# Exploring substitutions in a nanobody against thioredoxin

The target is thioredoxin from Mycobacteriales: MVEAAAATFDAELQSSVPVLVDLWAPWCGPCRAMAPNLEKLAQQRAGRLKIVKLNVDQAPSSAARFHVQGIPLLVLHRDGREIGRLAGAVPLAQLQNWVDGQLSEVDR

The starting nanobody, numbered sequentially rather than by an antibody scheme: QVQLVESGGGSVQPGGSLRLSCVVSGYISDLYEVGWFRQVPGKGLEWVSGIELDSGNTYYADSVKGRFTISQDNAKNTVYLQMNSLKPEDTAMYYCAAQDDSGYQYPRPQYWGKGTQVTVSS

The predicted pose of the binder on its target:
């Protein structure tokens, strides 16, 4: 799981596996509550999914590209393209199911 | 409706200390967190610190860790920011802000005070 700065964000999106971007801020309680779930997902999907955390306060230009209305916001990418979004904090099981479902729908 | 009133701002020399207070009133039963932001004129808001009201967990921006301490006094519905070892870079308008537990967060907290000025200069 990688924390991206504005200068490194585009490079972090370059990946042979899907990239899940977590748009968050340190003042966001639900974002902090989501962090353990993202850590566990990163461990469970190592080598098959890359997770990139983007602090919206430290990288506002990069965050603006996603048209963020609220946080936490998860944006899943495959082959350099956005394939899905999930708004708000969710339990680990729902996060797992959402990610797997999104990746399956693109393969259809 | 939630109201936030800051106090304790002022002028100090570098290395000095101030304690900011934020009195919280109104419909406070749903509040999740109270925190502090600051703004230098012509620049964006910078998050400084936050405290989760039920757990007491505290959080700090890297720029203030070890120098600032956030705390609460539930009997007075007041959140404090103790600011030690103040630097000229800490000069800003300081705002108290609060968030309820409605889930999905906006790009900023829902409730804000009017602010209190802190000036650190020789």

Every structure and outcome here is predicted, and none rests on a binding measurement.

## Mutant 1

Glu33→Asp + Gln105→Tyr + Tyr106→Glu alters the starting design, our first template. In CDR1, Glu33 forms a salt bridge with target Arg32. In CDR3, Gln105 rests against target Cys28 and Pro30 and shares a backbone hydrogen bond with Ile71, while the binder's Tyr106 makes only glancing contact.

The mutant outperforms the template in silico and replaces it. Tyr105 keeps the old contacts and adds target Trp27. Asp33 retains the bridge and hydrogen-bonds to the backbone of target Gly29. Added aromatic packing may help, but no substitution is isolated.

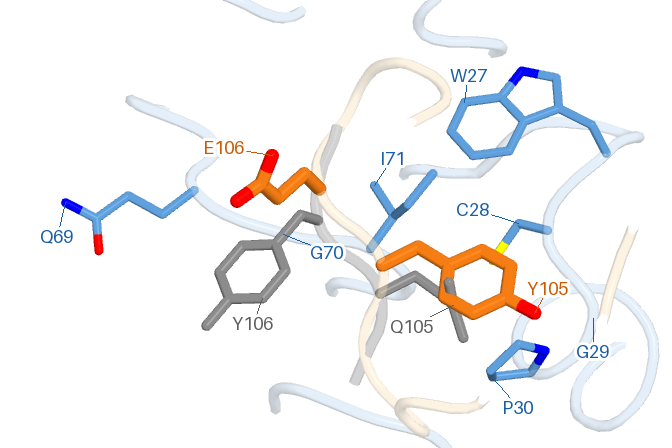
Gln105→Tyr + Tyr106→Glu, with old side chains gray, new ones orange, and target residues including Trp27, Pro30 and Ile71 blue. These views use one predicted model apiece and draw its polar contacts as dashes; the text counts only contacts that most of the models share.

## Mutant 2

Tyr59→Asp + Tyr104→Phe changes two tyrosines. Tyr59, in CDR2, lies against target Arg32. Tyr104, in CDR3, contacts target Gly70, Ile71 and Ala87 and hydrogen-bonds to the Gly70 backbone.

The pair underperforms badly in silico, with no reliable binding pose. Losing either the ring at 59 or the hydroxyl at 104 could be responsible.

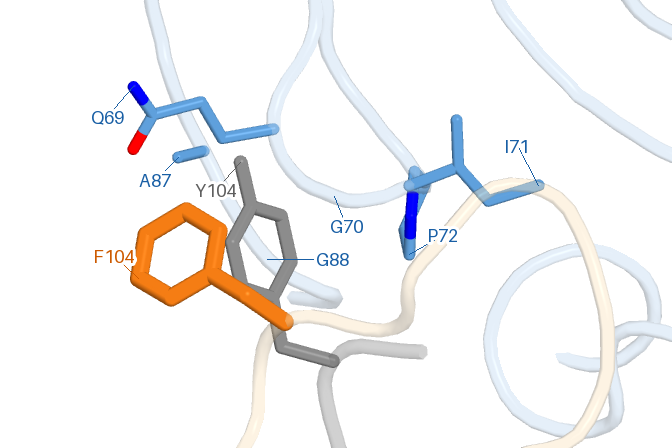
Tyr104→Phe beside target Gly70, Ile71 and Ala87.

## Mutant 3

Tyr32→Glu + Gly103→Leu + Pro109→Leu spans CDR1 and CDR3. Tyr32 grazes target Gly29, Gly103 skims target Pro30, Pro72 and Ala89, and Pro109 sits against target Trp27.

In silico, this combination greatly underperforms the template. It cannot be placed confidently on the target, so contacts offer no explanation.

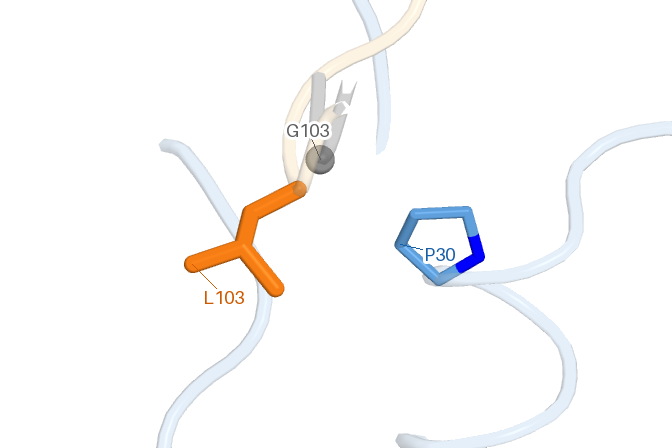
Gly103→Leu near target Pro30.

## Mutant 4

Tyr59→Asp now comes alone, replacing the ring that lies against target Arg32.

It underperforms by a wide margin in silico and has no dependable pose. This substitution is therefore enough to account for mutant 2. Although aspartate could pair with arginine, it may be too short, and it offers no flat face for packing.

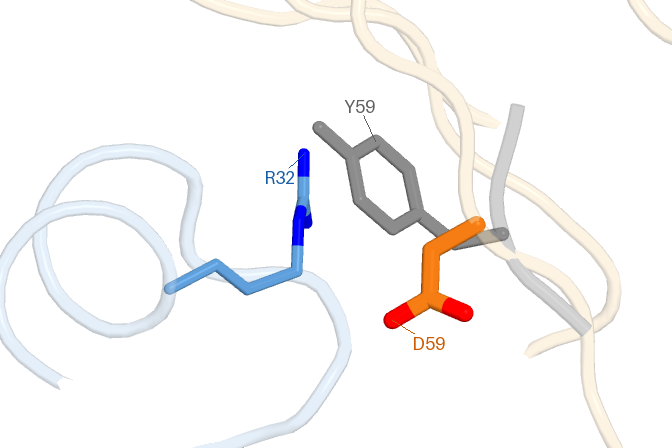
Tyr59→Asp beside target Arg32.

## Mutant 5

Gln99→Asn + Gly103→Asp changes two lightly engaged CDR3 residues. Gln99 brushes target Trp27, and Gly103 just reaches target Pro30, Pro72 and Ala89.

This mutant outperforms in silico and becomes the template. Asp103 gains a backbone-to-backbone hydrogen bond with target Ala89, Asn99 stays marginal, and Asp33 loses its bond to target Gly29. Replacing flexible glycine may steady the loop, though Asn99 could also contribute.

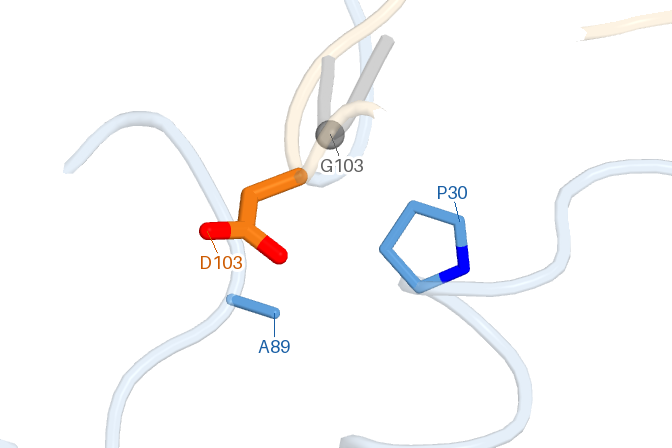
Gly103→Asp with target Pro30 and Ala89.

## Mutant 6

Pro107→Leu replaces a CDR3 proline that leans on target Gln69.

The leucine version outperforms the template in silico and is carried forward. Leu107 contacts target Val68, Gln69 and Gly70, so its longer nonpolar side chain probably covers this loop more fully.

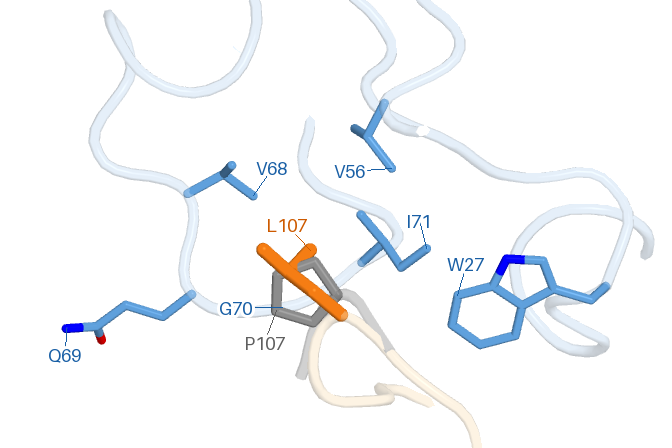
Pro107→Leu near target Val68, Gln69 and Gly70.

## Mutant 7

Pro109→Gly removes the CDR3 ring that meets target Trp27.

The result underperforms heavily in silico. Gly109 makes no lasting contact, Leu107 shifts its contacts, and Asp33 loses its salt bridge with target Arg32. These wider changes suggest that proline supports the loop's shape as well as supplying packing.

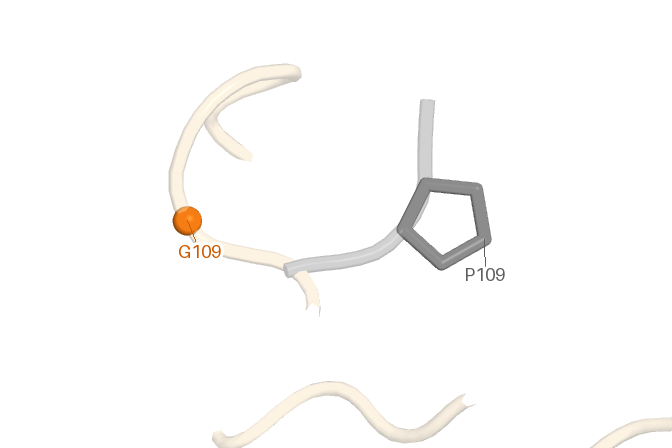
Pro109→Gly, with the old binder laid onto the new pose and no target residue close enough to draw.

## Mutant 8

Asp103→Asn + Glu106→Tyr + Pro109→Tyr lies entirely within CDR3. Asp103 pairs its backbone with target Ala89, Glu106 skims target Trp27 and Gln69 through Ile71, and Pro109 contacts target Trp27.

The trio strongly underperforms in silico, leaving no trustworthy pose. Proline loss is a plausible cause given mutant 7, but the effects cannot be separated.

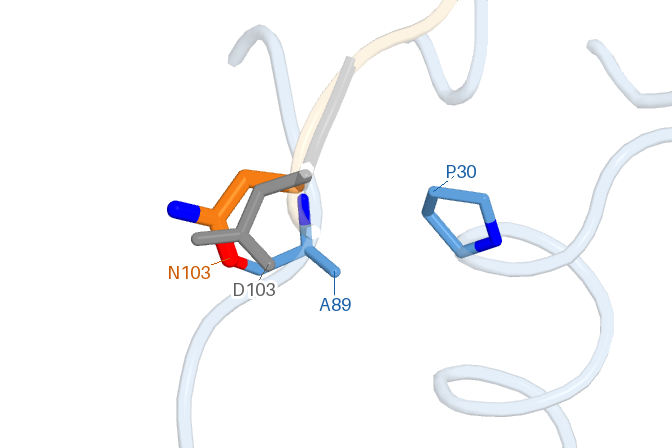
Asp103→Asn near target Pro30 and Ala89.

## Mutant 9

In Tyr104→Arg + Pro109→Leu, the outgoing tyrosine covers target Gly70, Ile71, Ala87 and Gly88 and hydrogen-bonds to Gly70. The proline rests on target Trp27.

In silico the mutant underperforms severely, and its placement is uncertain. A charge on a largely nonpolar patch may compound the loss of proline.

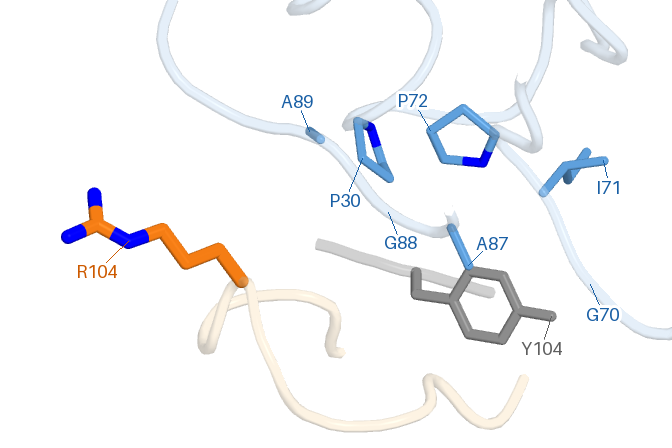
Tyr104→Arg, laid onto the earlier design's pose, near target Gly70, Ile71 and Ala87.

## Mutant 10

Tyr59→Arg exchanges the CDR2 ring contacting target Arg32 for a long, positive side chain.

It greatly underperforms the template in silico, with no convincing pose. Repulsion is possible, but negative aspartate also fares poorly here, so lost aromatic packing is the simpler shared explanation.

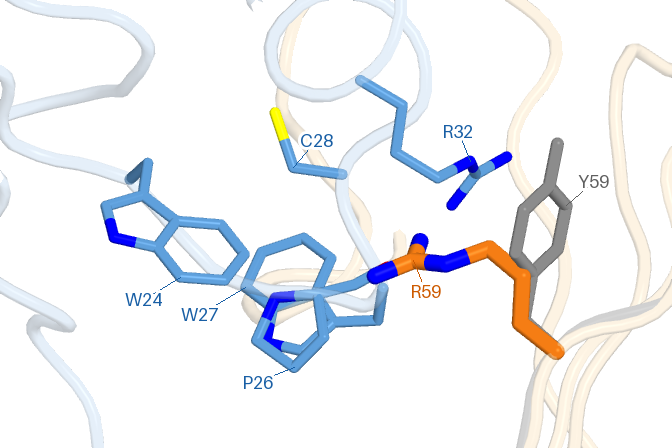
Tyr59→Arg, laid onto the earlier design's pose, near target Trp27 and Arg32.

## Mutant 11

Ser102→Phe + Asp103→Lys enlarges neighboring CDR3 residues. Ser102 grazes target Pro30, and Asp103 holds the backbone bond with target Ala89.

Together they underperform by a large margin in silico. Phe102 remains peripheral and Lys103 keeps the bond, so the contacts do not explain the drop.

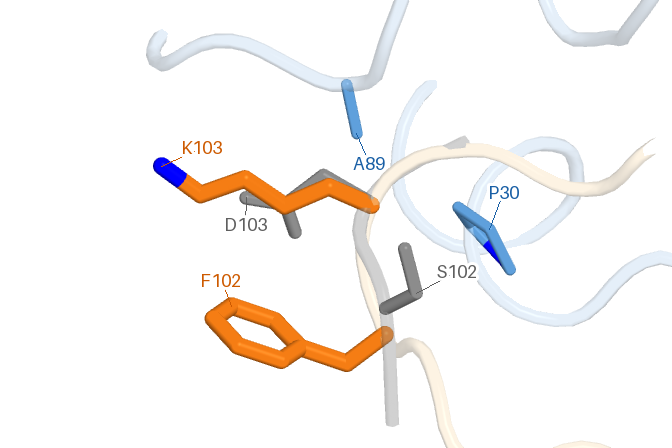
Ser102→Phe + Asp103→Lys beside target Pro30 and Ala89.

## Mutant 12

Next is Asp100→Glu + Tyr104→Leu, both in CDR3. Asp100 has no persistent target contact. Tyr104 spans target Gly70, Ile71, Ala87 and Gly88, with a hydrogen bond to Gly70.

The pair outperforms in silico and is adopted as the template. Leu104 keeps the packing without the hydrogen bond, and Glu100 remains unengaged. Tyr105 gains target Gly29, while Leu107 trades target Gly70 for Ile71. Nonpolar fit seems sufficient at 104, although neither substitution is tested alone.

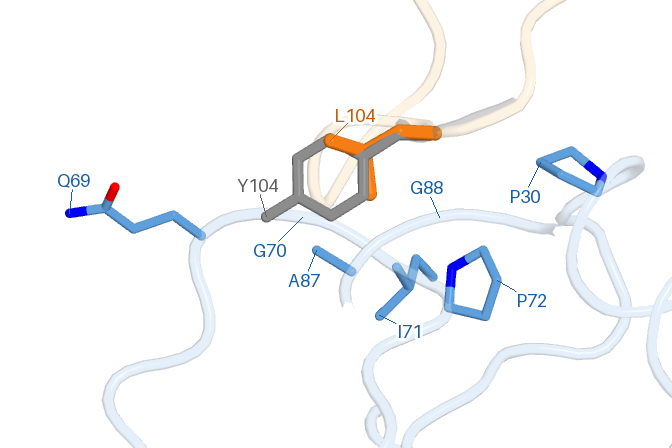
Tyr104→Leu among target Gly70, Ile71, Ala87 and Gly88.

## Mutant 13

Tyr59→Phe + Tyr105→Ile + Pro109→Leu alters three packing residues. Tyr59 meets target Arg32, and Pro109 meets target Trp27. Tyr105 covers target Trp27 through Pro30 and pairs its backbone with Ile71.

This set sharply underperforms in silico. Phe59 still reaches target Arg32. Ile105 keeps the backbone bond but loses target Trp27 and Gly29, and Leu109 has no stable contact. Reduced packing around the tryptophan is a likely contributor.

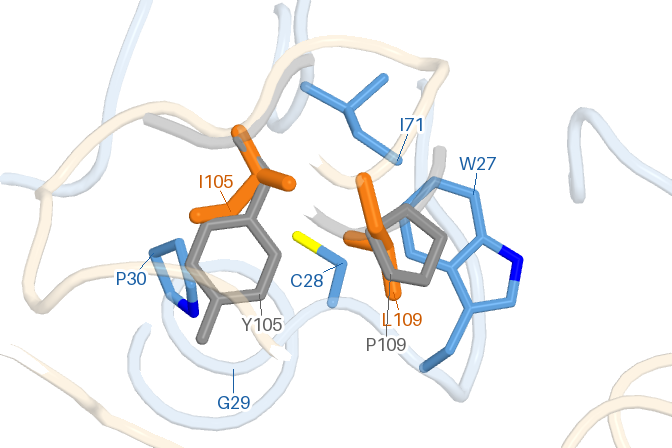
Tyr105→Ile + Pro109→Leu near target Trp27, Pro30 and Ile71.

## Mutant 14

Asp33→Glu restores the original CDR1 residue, lengthening the side chain that forms a salt bridge with target Arg32.

The reversion outperforms the template in silico and is kept. Glu33 maintains the bridge and recovers the hydrogen bond to the backbone of target Gly29. Aspartate made that bond in mutant 1, so the extra reach may matter only in this later setting.

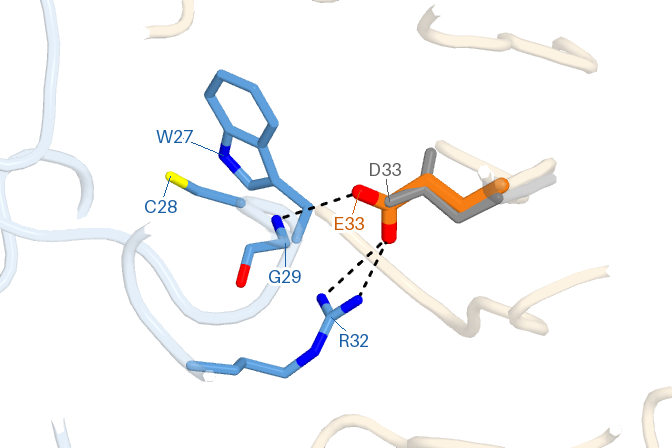
Asp33→Glu beside target Gly29 and Arg32.

## Mutant 15

Tyr59→Ala + Leu104→Asn replaces the ring against target Arg32 and the leucine against target Gly70, Ile71, Ala87 and Gly88.

In silico, the mutant underperforms substantially. Ala59 loses steady contact, and Asn104 exchanges packing for a hydrogen bond to the backbone of target Ile71. That bond apparently cannot offset the packing lost at both sites.

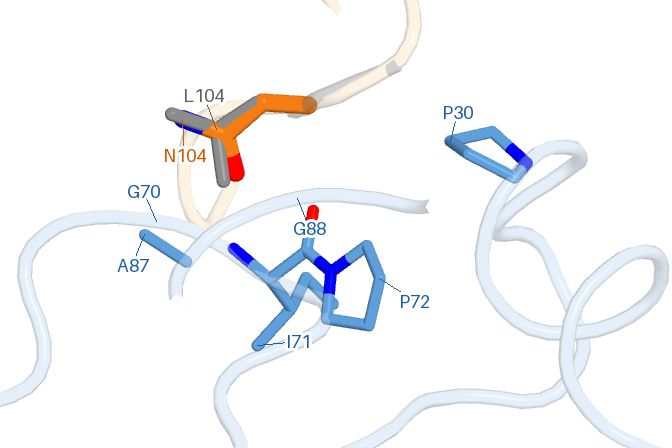
Leu104→Asn near target Gly70, Ile71 and Ala87.

## Mutant 16

Leu107→Tyr puts an aromatic ring where the CDR3 leucine touches target Val68, Gly70 and Ile71.

The tyrosine version underperforms heavily in silico. It keeps target Val68 and reaches Val56, but gives up Gly70 and Ile71. The larger, flatter side chain may fit less snugly along this loop.

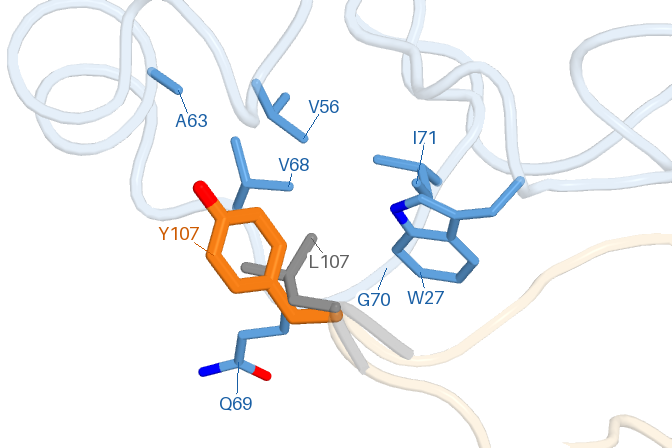
Leu107→Tyr with target Val56, Val68, Gly70 and Ile71.

## Mutant 17

In Asn99→Arg + Tyr105→Phe, the outgoing asparagine only brushes target Trp27. The tyrosine lies along target Trp27 through Pro30 and shares a backbone bond with Ile71.

This pair greatly underperforms the template in silico. Arg99 now presses against target Trp27, while the binder's framework Phe37 loses that contact. Phe105 keeps its backbone bond, but it and Glu33 both lose their interactions with target Gly29. Arginine may crowd the tryptophan, or the tyrosine hydroxyl may matter.

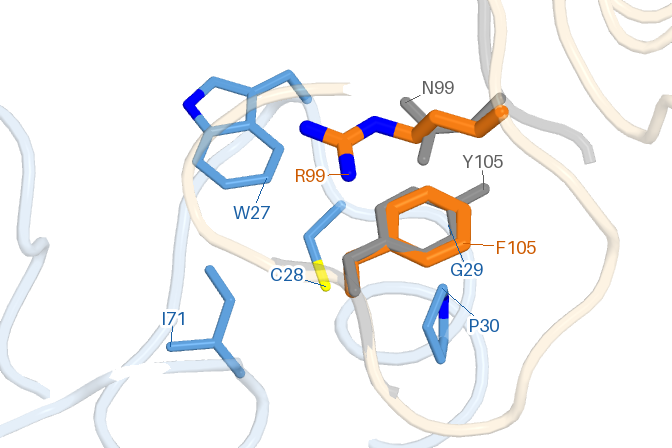
Asn99→Arg + Tyr105→Phe near target Trp27, Gly29 and Ile71.

## What the target wants from a binder

The best design overall is mutant 14: QVQLVESGGGSVQPGGSLRLSCVVSGYISDLYEVGWFRQVPGKGLEWVSGIELDSGNTYYADSVKGRFTISQDNAKNTVYLQMNSLKPEDTAMYYCAANEDSDLYELRPQYWGKGTQVTVSS

It far outperforms the starting nanobody in silico and has a confidently predicted interface. It carries Gln99→Asn + Asp100→Glu + Gly103→Asp + Tyr104→Leu + Gln105→Tyr + Tyr106→Glu + Pro107→Leu.

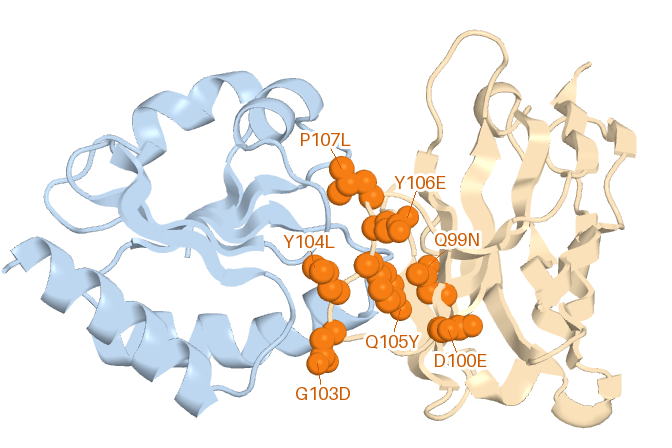
The final complex, with the target pale blue, the binder pale orange, and side chains that differ from the start as orange spheres.

Around target Arg32, the predictions favor charge and packing together: salt bridges from binder Glu33 and Glu52, and an aromatic ring at 59. Around target Trp27, they favor a cluster of binder rings, namely framework Phe37 and Trp47 with CDR3 Tyr105 and Pro109.

Along target Val68 to Ile71 and Ala87 to Ala89, the preferred design uses medium-sized nonpolar side chains, Leu104 and Leu107. Backbone hydrogen bonds link binder Tyr105 to target Ile71 and binder Asp103 to target Ala89, although keeping those bonds does not by itself ensure a good result.

The clearest things to avoid, each tested alone, are aspartate or arginine at binder position 59, tyrosine at 107 and glycine at 109. Other replacements of Pro109, arginine or asparagine at 104, isoleucine or phenylalanine at 105, and bulky residues at 102 and 103 also look unfavorable in the predictions, but that evidence comes only from combined substitutions.